The target is a phage DNA packaging protein: MSILDGVKAYLRVDGNQEDEVIRTLIDTAKTFILQGTGVEVKETDAQSILCMHMIVGYWYENRNAVGQGAELPFTITAQLLQLETRGE

The starting antibody Fv, numbered sequentially along each chain: VH: QVQLVQSGAEVKKPGSSVKVSCKASGGSFSDHGYHWVRQAPGQGLEWMGGILLSDDSIDYNQRFKGRVTITADESTSTAYMELSSLRSEDTAVYYCARVMRKLTLLSPLAYWGQGTLVTVSS VL: DIVMTQTPLSLSVTPGQPASISCRSSQSLLRLFGRNSLHWYLQKPGQSPQLLIYFASRRFSGVPDRFSGSGSGTDFTLKISRVEAEDVGVYYCMQSLQLPLTFGQGTKLEIK

Predicted complex (target, then binder):
Amino acid sequence: MSILDGVKAYLRVDGNQEDEVIRTLIDTAKTFILQGTGVEVKETDAQSILCMHMIVGYWYENRNAVGQGAELPFTITAQLLQLETRGE
Amino acid sequence: QVQLVQSGAEVKKPGSSVKVSCKASGGSFSDHGYHWVRQAPGQGLEWMGGILLSDDSIDYNQRFKGRVTITADESTSTAYMELSSLRSEDTAVYYCARVMRKLTLLSPLAYWGQGTLVTVSS
Amino acid sequence: DIVMTQTPLSLSVTPGQPASISCRSSQSLLRLFGRNSLHWYLQKPGQSPQLLIYFASRRFSGVPDRFSGSGSGTDFTLKISRVEAEDVGVYYCMQSLQLPLTFGQGTKLEIK
């Protein structure tokens, strides 16, 4: 399953009409996670994928919040903190 | 506890290749990343690349233009760096270093090998 | 690539006196929860580099408390409260925000 297909399944989106918007959200979320936590989102890393799904899901429903970490729900920021500190 | 023991010094001719080994002991090999850093005589530190063993991803410094190959053998807990098409400017001490954090290459380098001097002369 | 600039490049210090080394990055090294991806190493004469300070201010295991790090974003400082003879060597800052990992030019510390 590609990352795009996985995100579309997470969002419960059918069809390809929103693929460009969703790809932009994916790329933005991956960059946000990498620069914010030092963790690269990878298909083999379930925790990183979950964080990316949660962020894309939130931004998909809240387009004015895209790229703004300060507006993320606590449940998402808690997962990001866990991602940043794991392996320590 | 963690030790990185590197292969011995080498003298090479221009145009040849060198492969430096880095044997890890005293810790988990497969959860960590291993970086290669070199230091020319009297010069600073230059990152060459790294391998993240948890997902077998490899990243190279583009300054080496594809001359660097990084591999690992989990059965012997050994990382390798091969530099091809050697030039006199490649004369340096080559270090391996293990990350402090698991599951990422973007980490402080907590443990260093003793270094391997590679001398390239005609 | 993130450029790391150290000052001074050379420092001569009387034993027992403080020393301060500055490191500046070409872009912010600050991560989401307040960590800075900036680390300090000492390379003693004839030795491999050794980690002193990580995430700008945390001392690595076994590092004496006379070493401290501070700063955030683009400007960082390593301080030695009382320089001892064993502190001689070259100090490097390094960023781990992104690949390639990049180091400062080094600061050579000598005893007067």
């Amino acid at each position: 399953m590609s990352i795009l297909d996985g995100v579309k399944a997470y969002l419960r989106v059918d069809g390809n009409q929103e693929d460009e918007v969703i790809r932009t959200l994916i790329d933005t979320a991956k960059t946000f996670i990498l620069q914010g936590t030092g963790v690269e989102v990878k298909e083999t890393d379930a925790q990183s994928i979950l964080c990316m799904h949660m962020i894309v899901g939130y931004w998909y429903e809240n387009r004015n919040a895209v790229g703004q970490g300060a507006e993320l729900p606590f449940t998402i920021t808690a997962q990001l903190l866990q991602l940043e500190t794991r392996g320590e | 506890q963690v030790q990185l023991v590197q292969s011995g010094a080498e003298v090479k001719k221009p145009g040849s290749s060198v492969k430096v080994s880095c044997k890890a002991s005293g810790g988990s090999f497969s959860d960590h990343g291993y970086h290669w850093v070199r230091q020319a005589p009297g010069q600073g530190l230059e990152w060459m690349g790294g391998i993240l063993l948890s997902d077998d991803s490899i990243d190279y410094n583009q300054r080496f233009k594809g001359r660097v190959t990084i591999t690992a053998d989990e059965s012997t807990s050994t990382a390798y760096m091969e530099l091809s098409s050697l030039r006199s400017e490649d004369t340096a001490v080559y270090y391996c270093a293990r990350v402090m954090r698991k599951l990422t290459l973007l980490s402080p380098l907590a443990y260093w090998g003793q270094g391997t001097l590679v001398t390239v002369s005609s | 690539d993130i450029v790391m600039t150290q000052t001074p490049l050379s420092l001569s210090v009387t034993p027992g006196q403080p020393a301060s080394i500055s490191c500046r990055s070409s872009q912010s090294l600050l991560r989401l929860f307040g960590r800075n991806s900036l680390h300090w190493y000492l390379q003693k004469p004839g030795q491999s580099p050794q980690l002193l300070i990580y995430f700008a201010s945390r001392r690595f295991s076994g590092v004496p408390d006379r070493f401290s790090g501070s700063g955030s974003g683009t400007d960082f400082t390593l301080k030695i409260s009382r320089v001892e003879a064993e502190d001689v060597g070259v100090y490097y800052c390094m960023q781990s925000l992104q690949l390639p990992l990049t180091f400062g030019q080094g600061t050579k510390l000598e005893i007067k």

All structures and binding effects described here are predicted by computation rather than measured in a laboratory.

## Heavy L103K

Q: I'm tempted to drop L to K at heavy position 103. Would that mean missing a better binder?

A: Yes, it is predicted to bind better and becomes the template for subsequent mutations. Both side chains touch target R86, and lysine brings a like charge close to it. Heavy R101 gains a hydrogen bond to target T37's backbone but loses its salt bridge to target E88. These contacts don't explain the gain.

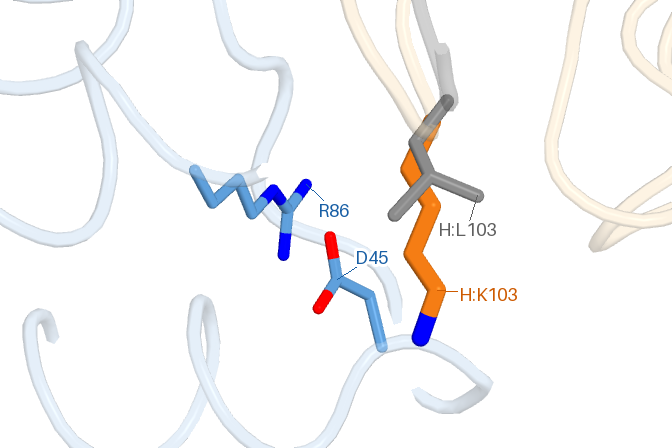
Heavy L103K beside target D45 and R86, with the old side chain gray, the new one orange and target residues blue. Each close-up shows one of several predicted models, with close polar atoms joined by dashes; the text follows the consensus of the predictions, so the two can differ.

## Light R35Y

Q: What's the verdict on R to Y at light position 35?

A: Unfavourable, with far weaker predicted binding. Arginine rests against target E84 and forms a salt bridge with target E88. Tyrosine removes the positive charge, a plausible cause, though the variant yields no reliable structure.

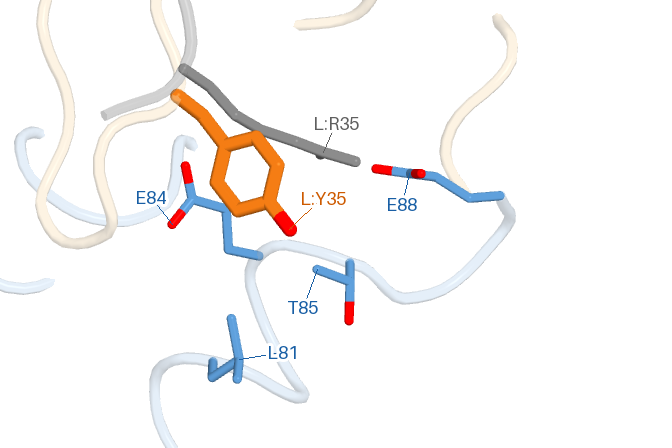
Light R35Y with target E84 and E88.

## Heavy S57D

Q: True or false: S to D at heavy position 57 would cost some binding.

A: False; predicted binding is about the same, and the template keeps serine. A hydrogen bond to target K42 becomes a salt bridge, but aspartate also sits near negatively charged target E40. Attraction and repulsion may cancel.

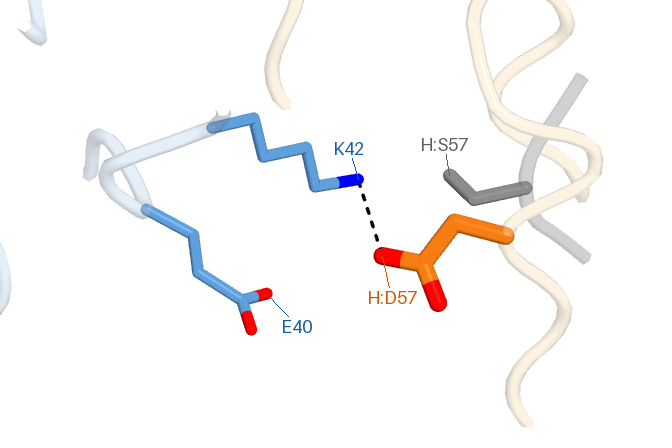
Heavy S57D with target E40 and K42.

## Light F33L

Q: Would you kindly tell me whether F to L at light position 33 is a gain or a loss?

A: Seemingly a large loss in predicted binding. The template's ring lies against target L80, while the leucine variant cannot be placed with confidence. Hydrophobicity alone appears insufficient here.

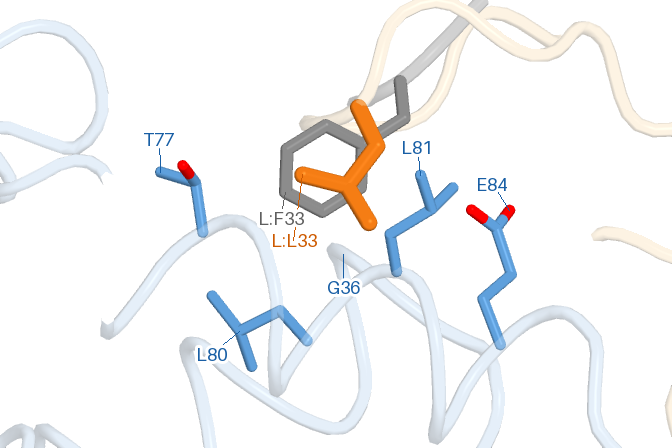
Light F33L with target T77, L80 and L81.

## Heavy D55F

Q: Evaluate D to F at heavy position 55: better binder, worse binder, or equivalent?

A: A better predicted binder, and the new template, carrying heavy K103 along. Aspartate touches target K42 and T44, forming a salt bridge with the lysine. Phenylalanine instead lies against target T44, D45 and R86, and its backbone hydrogen-bonds to that threonine. The broader contact may outweigh the lost bridge.

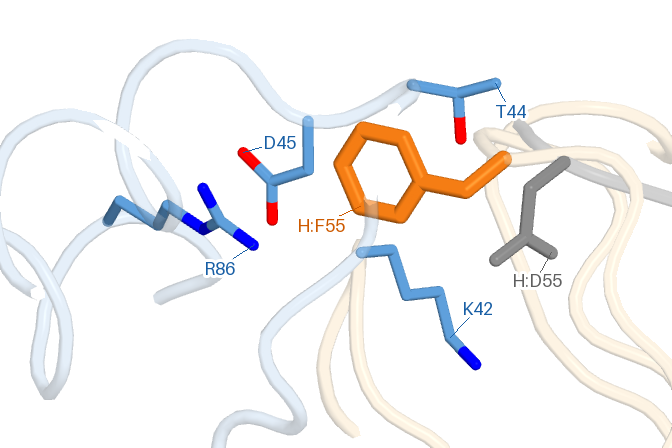
Heavy D55F with target K42, T44, D45 and R86.

## Light R31S

Q: Would dropping R to S at light position 31 mean missing a better binder?

A: No, drop it; predicted binding declines sharply. Arginine lies along target G36 and T37, hydrogen-bonds to the latter's backbone and forms a salt bridge with target E84. Serine offers only a hydrogen bond to that glutamate, and heavy R101 loses its bridge to target E88. Reach and charge probably both matter.

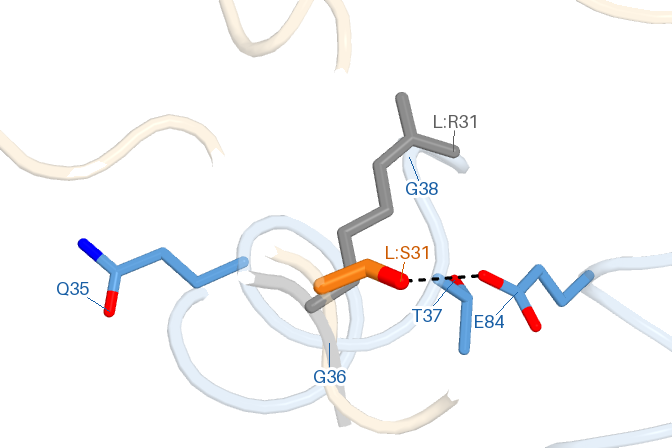
Light R31S with target G36, T37 and E84.

## Light F33M

Q: What's the verdict on F to M at light position 33?

A: Unfavourable, with weaker modelled binding. In this template the ring meets target T77, L80, L81 and E84. Methionine keeps most of these, exchanging target T77 for G36, while heavy F55 loses some of its contacts. A flexible chain may fit this largely nonpolar helical patch less well than a flat ring.

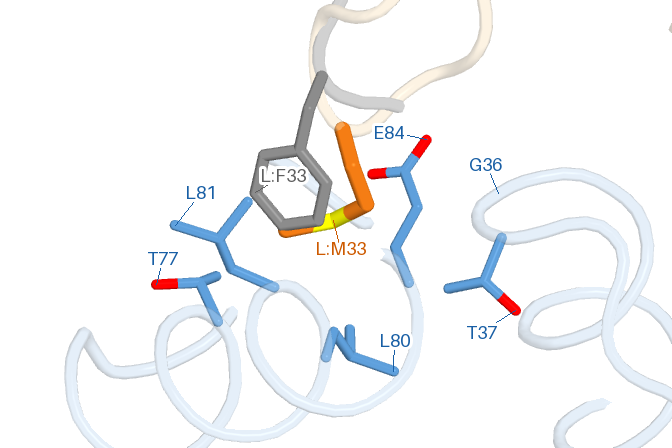
Light F33M with target G36, T77, L80 and L81.

## Heavy F55R

Q: True or false: F to R at heavy position 55 would cost some binding.

A: True, a large loss is predicted. No dependable structure shows what replaces the ring's contacts with target T44, D45 and R86. Repulsion from target K42 and R86 is one possible cause.

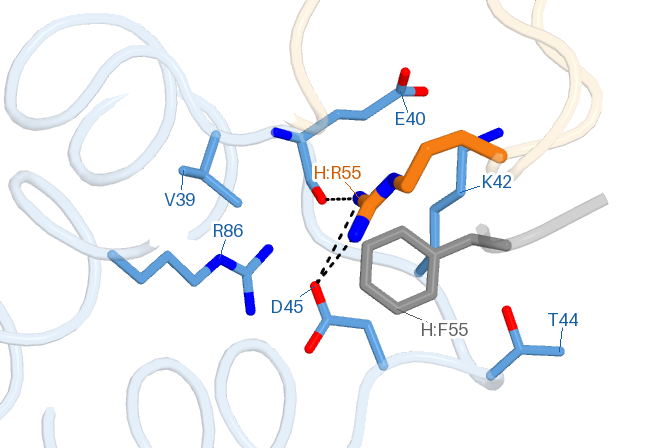
Heavy F55R with target K42, T44, D45 and R86.

## Heavy T104N

Q: In your view, is T to N at heavy position 104 a gain or a loss?

A: Seemingly neither; the prediction is a wash, and threonine stays. Threonine hydrogen-bonds to target G38's backbone, whereas asparagine only grazes target G38 and V39. Heavy K102 also loses its backbone bond to target G87, suggesting that neither bond is essential.

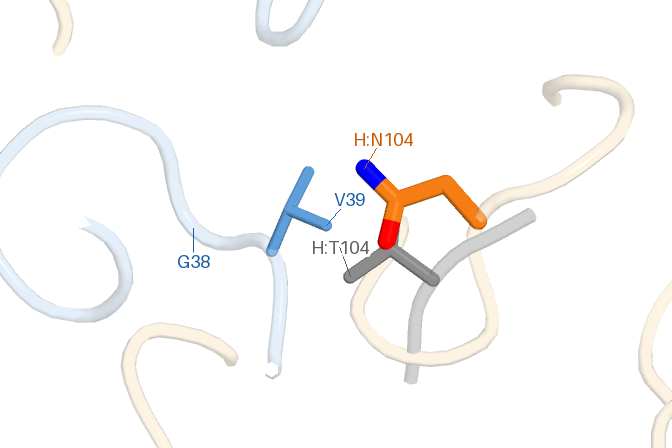
Heavy T104N with target G38 and V39.

## Light R35H

Q: Evaluate R to H at light position 35: better binder, worse binder, or equivalent?

A: A far worse predicted binder. Histidine hydrogen-bonds to target E84, but the salt bridges to target E88 vanish, both here and at heavy R101. Together with the tyrosine variant, this suggests that a mostly neutral ring cannot replace a long, positive side chain.

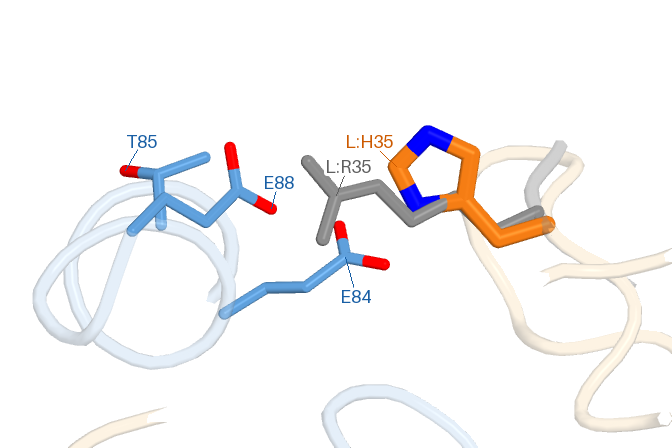
Light R35H with target E84 and E88.

## Light L32S

Q: If I drop L to S at light position 32, do I miss a better binder?

A: No, binding is expected to decline. Leucine nestles against target F32 and G36, with a backbone-to-backbone hydrogen bond to the glycine. Serine merely brushes target Q35 and G36, the antibody shifts, and heavy F55 loses contact with target T44 and R86. Leucine's nonpolar bulk may help seat the whole antibody.

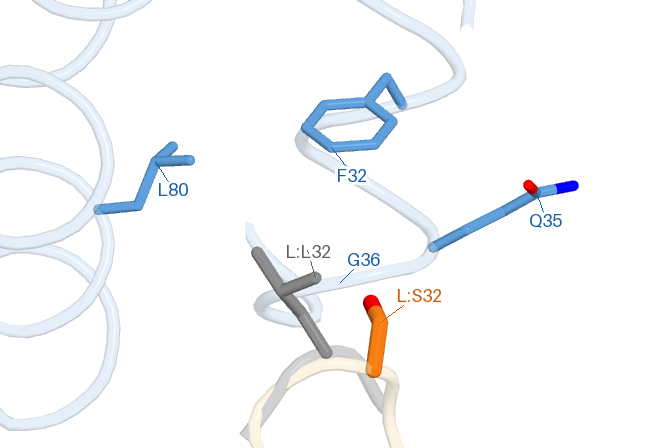
Light L32S with target F32, Q35 and G36.

## Heavy D59K

Q: What's the verdict on D to K at heavy position 59?

A: Unfavourable: computed binding weakens. Aspartate sits near the like charge of target E40, and lysine turns that pairing into a salt bridge. However, heavy F55 loses its hold on target T44 and R86, which may cost more than the bridge returns.

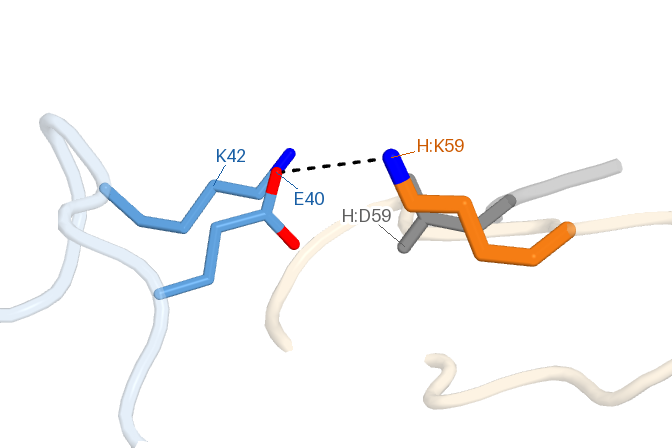
Heavy D59K with target E40 and K42.

## Light R31H

Q: True or false: R to H at light position 31 would cost some binding.

A: True, predicted binding falls steeply. Arginine engages target G36, T37 and E84, whereas the variant's placement is too uncertain to read. Like serine, histidine probably lacks the length and steady positive charge to do the same job.

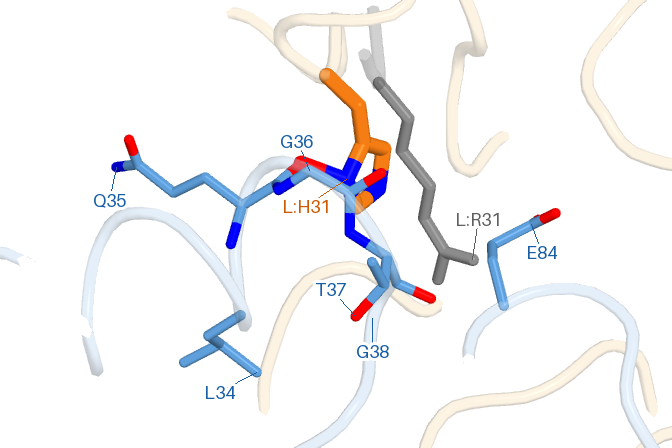
Light R31H with target G36, T37 and E84.

## Light F33D

Q: Would you call F to D at light position 33 a gain or a loss?

A: Seemingly a large loss in computed binding. The ring covers target T77, L80, L81 and E84, and no trustworthy arrangement emerges for aspartate. A small acid presumably suits neither the leucines nor the glutamate.

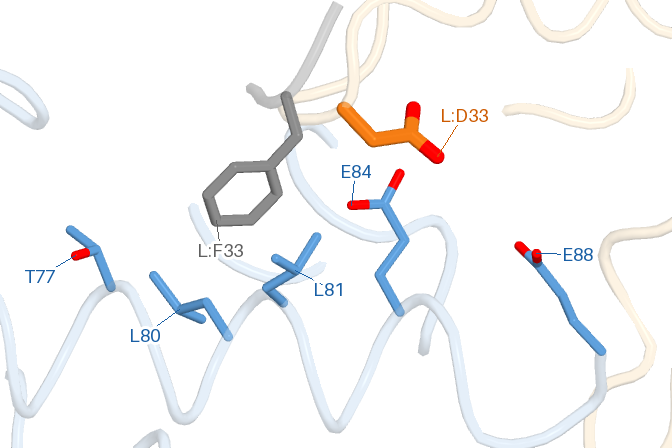
Light F33D with target T77, L80, L81 and E84.

## Heavy R101N

Q: Evaluate R to N at heavy position 101: better binder, worse binder, or equivalent?

A: A far better predicted binder, which becomes the template. Asparagine gives up the salt bridge to target E88 but still touches it, keeps the hydrogen bond to target E84's backbone and adds contact with target G87. Heavy K103 now also meets target G87, though it loses a backbone hydrogen bond to target R86, and light R35 touches target E84. The shorter side chain may let the loop fit more snugly.

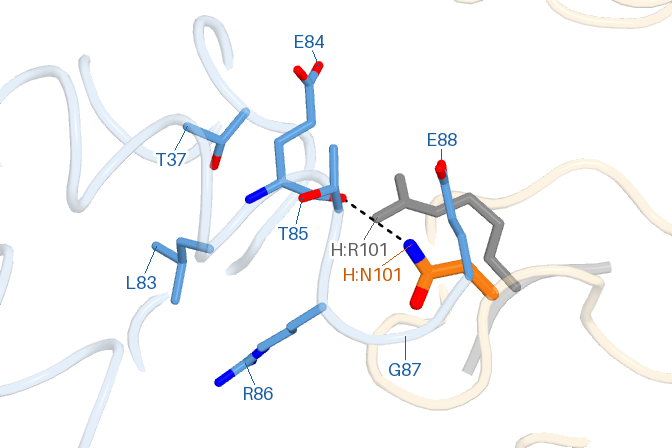
Heavy R101N with target E84, G87 and E88.

## The resulting design

The best design combines heavy L103K, D55F and R101N and is predicted to bind far better than the start: VH: QVQLVQSGAEVKKPGSSVKVSCKASGGSFSDHGYHWVRQAPGQGLEWMGGILLSFDSIDYNQRFKGRVTITADESTSTAYMELSSLRSEDTAVYYCARVMNKKTLLSPLAYWGQGTLVTVSS VL: DIVMTQTPLSLSVTPGQPASISCRSSQSLLRLFGRNSLHWYLQKPGQSPQLLIYFASRRFSGVPDRFSGSGSGTDFTLKISRVEAEDVGVYYCMQSLQLPLTFGQGTKLEIK

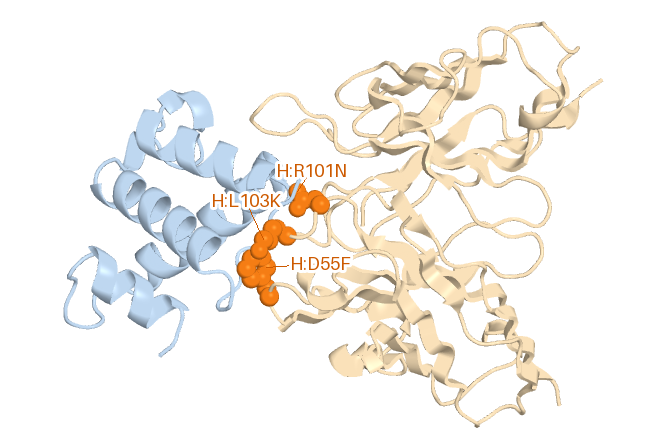
The final complex, with the target pale blue, the antibody pale orange and side chains that differ from the start as orange spheres.

## What this target wants

On the light chain, the predictions favor keeping the CDR-L1 residues that appear to anchor the interface. Light R31 and R35 supply long, positive side chains for target E84 and E88. Light L32 brings nonpolar bulk to target F32 and G36, and light F33 lays an aromatic ring on target T77, L80 and L81. Every replacement tried at these positions weakens predicted binding, even hydrophobic substitutes for the ring.

On the heavy chain, they favor an aromatic ring at position 55 against target T44, D45 and R86, a compact polar asparagine at 101 near target E84, G87 and E88, and lysine over leucine at 103. Heavy 57 and 104 tolerate the small polar alternatives tried.

The predictions argue against arginine at heavy 55, lysine at heavy 59, and judging a mutation by charge pairing alone: a new salt bridge can accompany weaker modelled binding when contacts elsewhere are lost.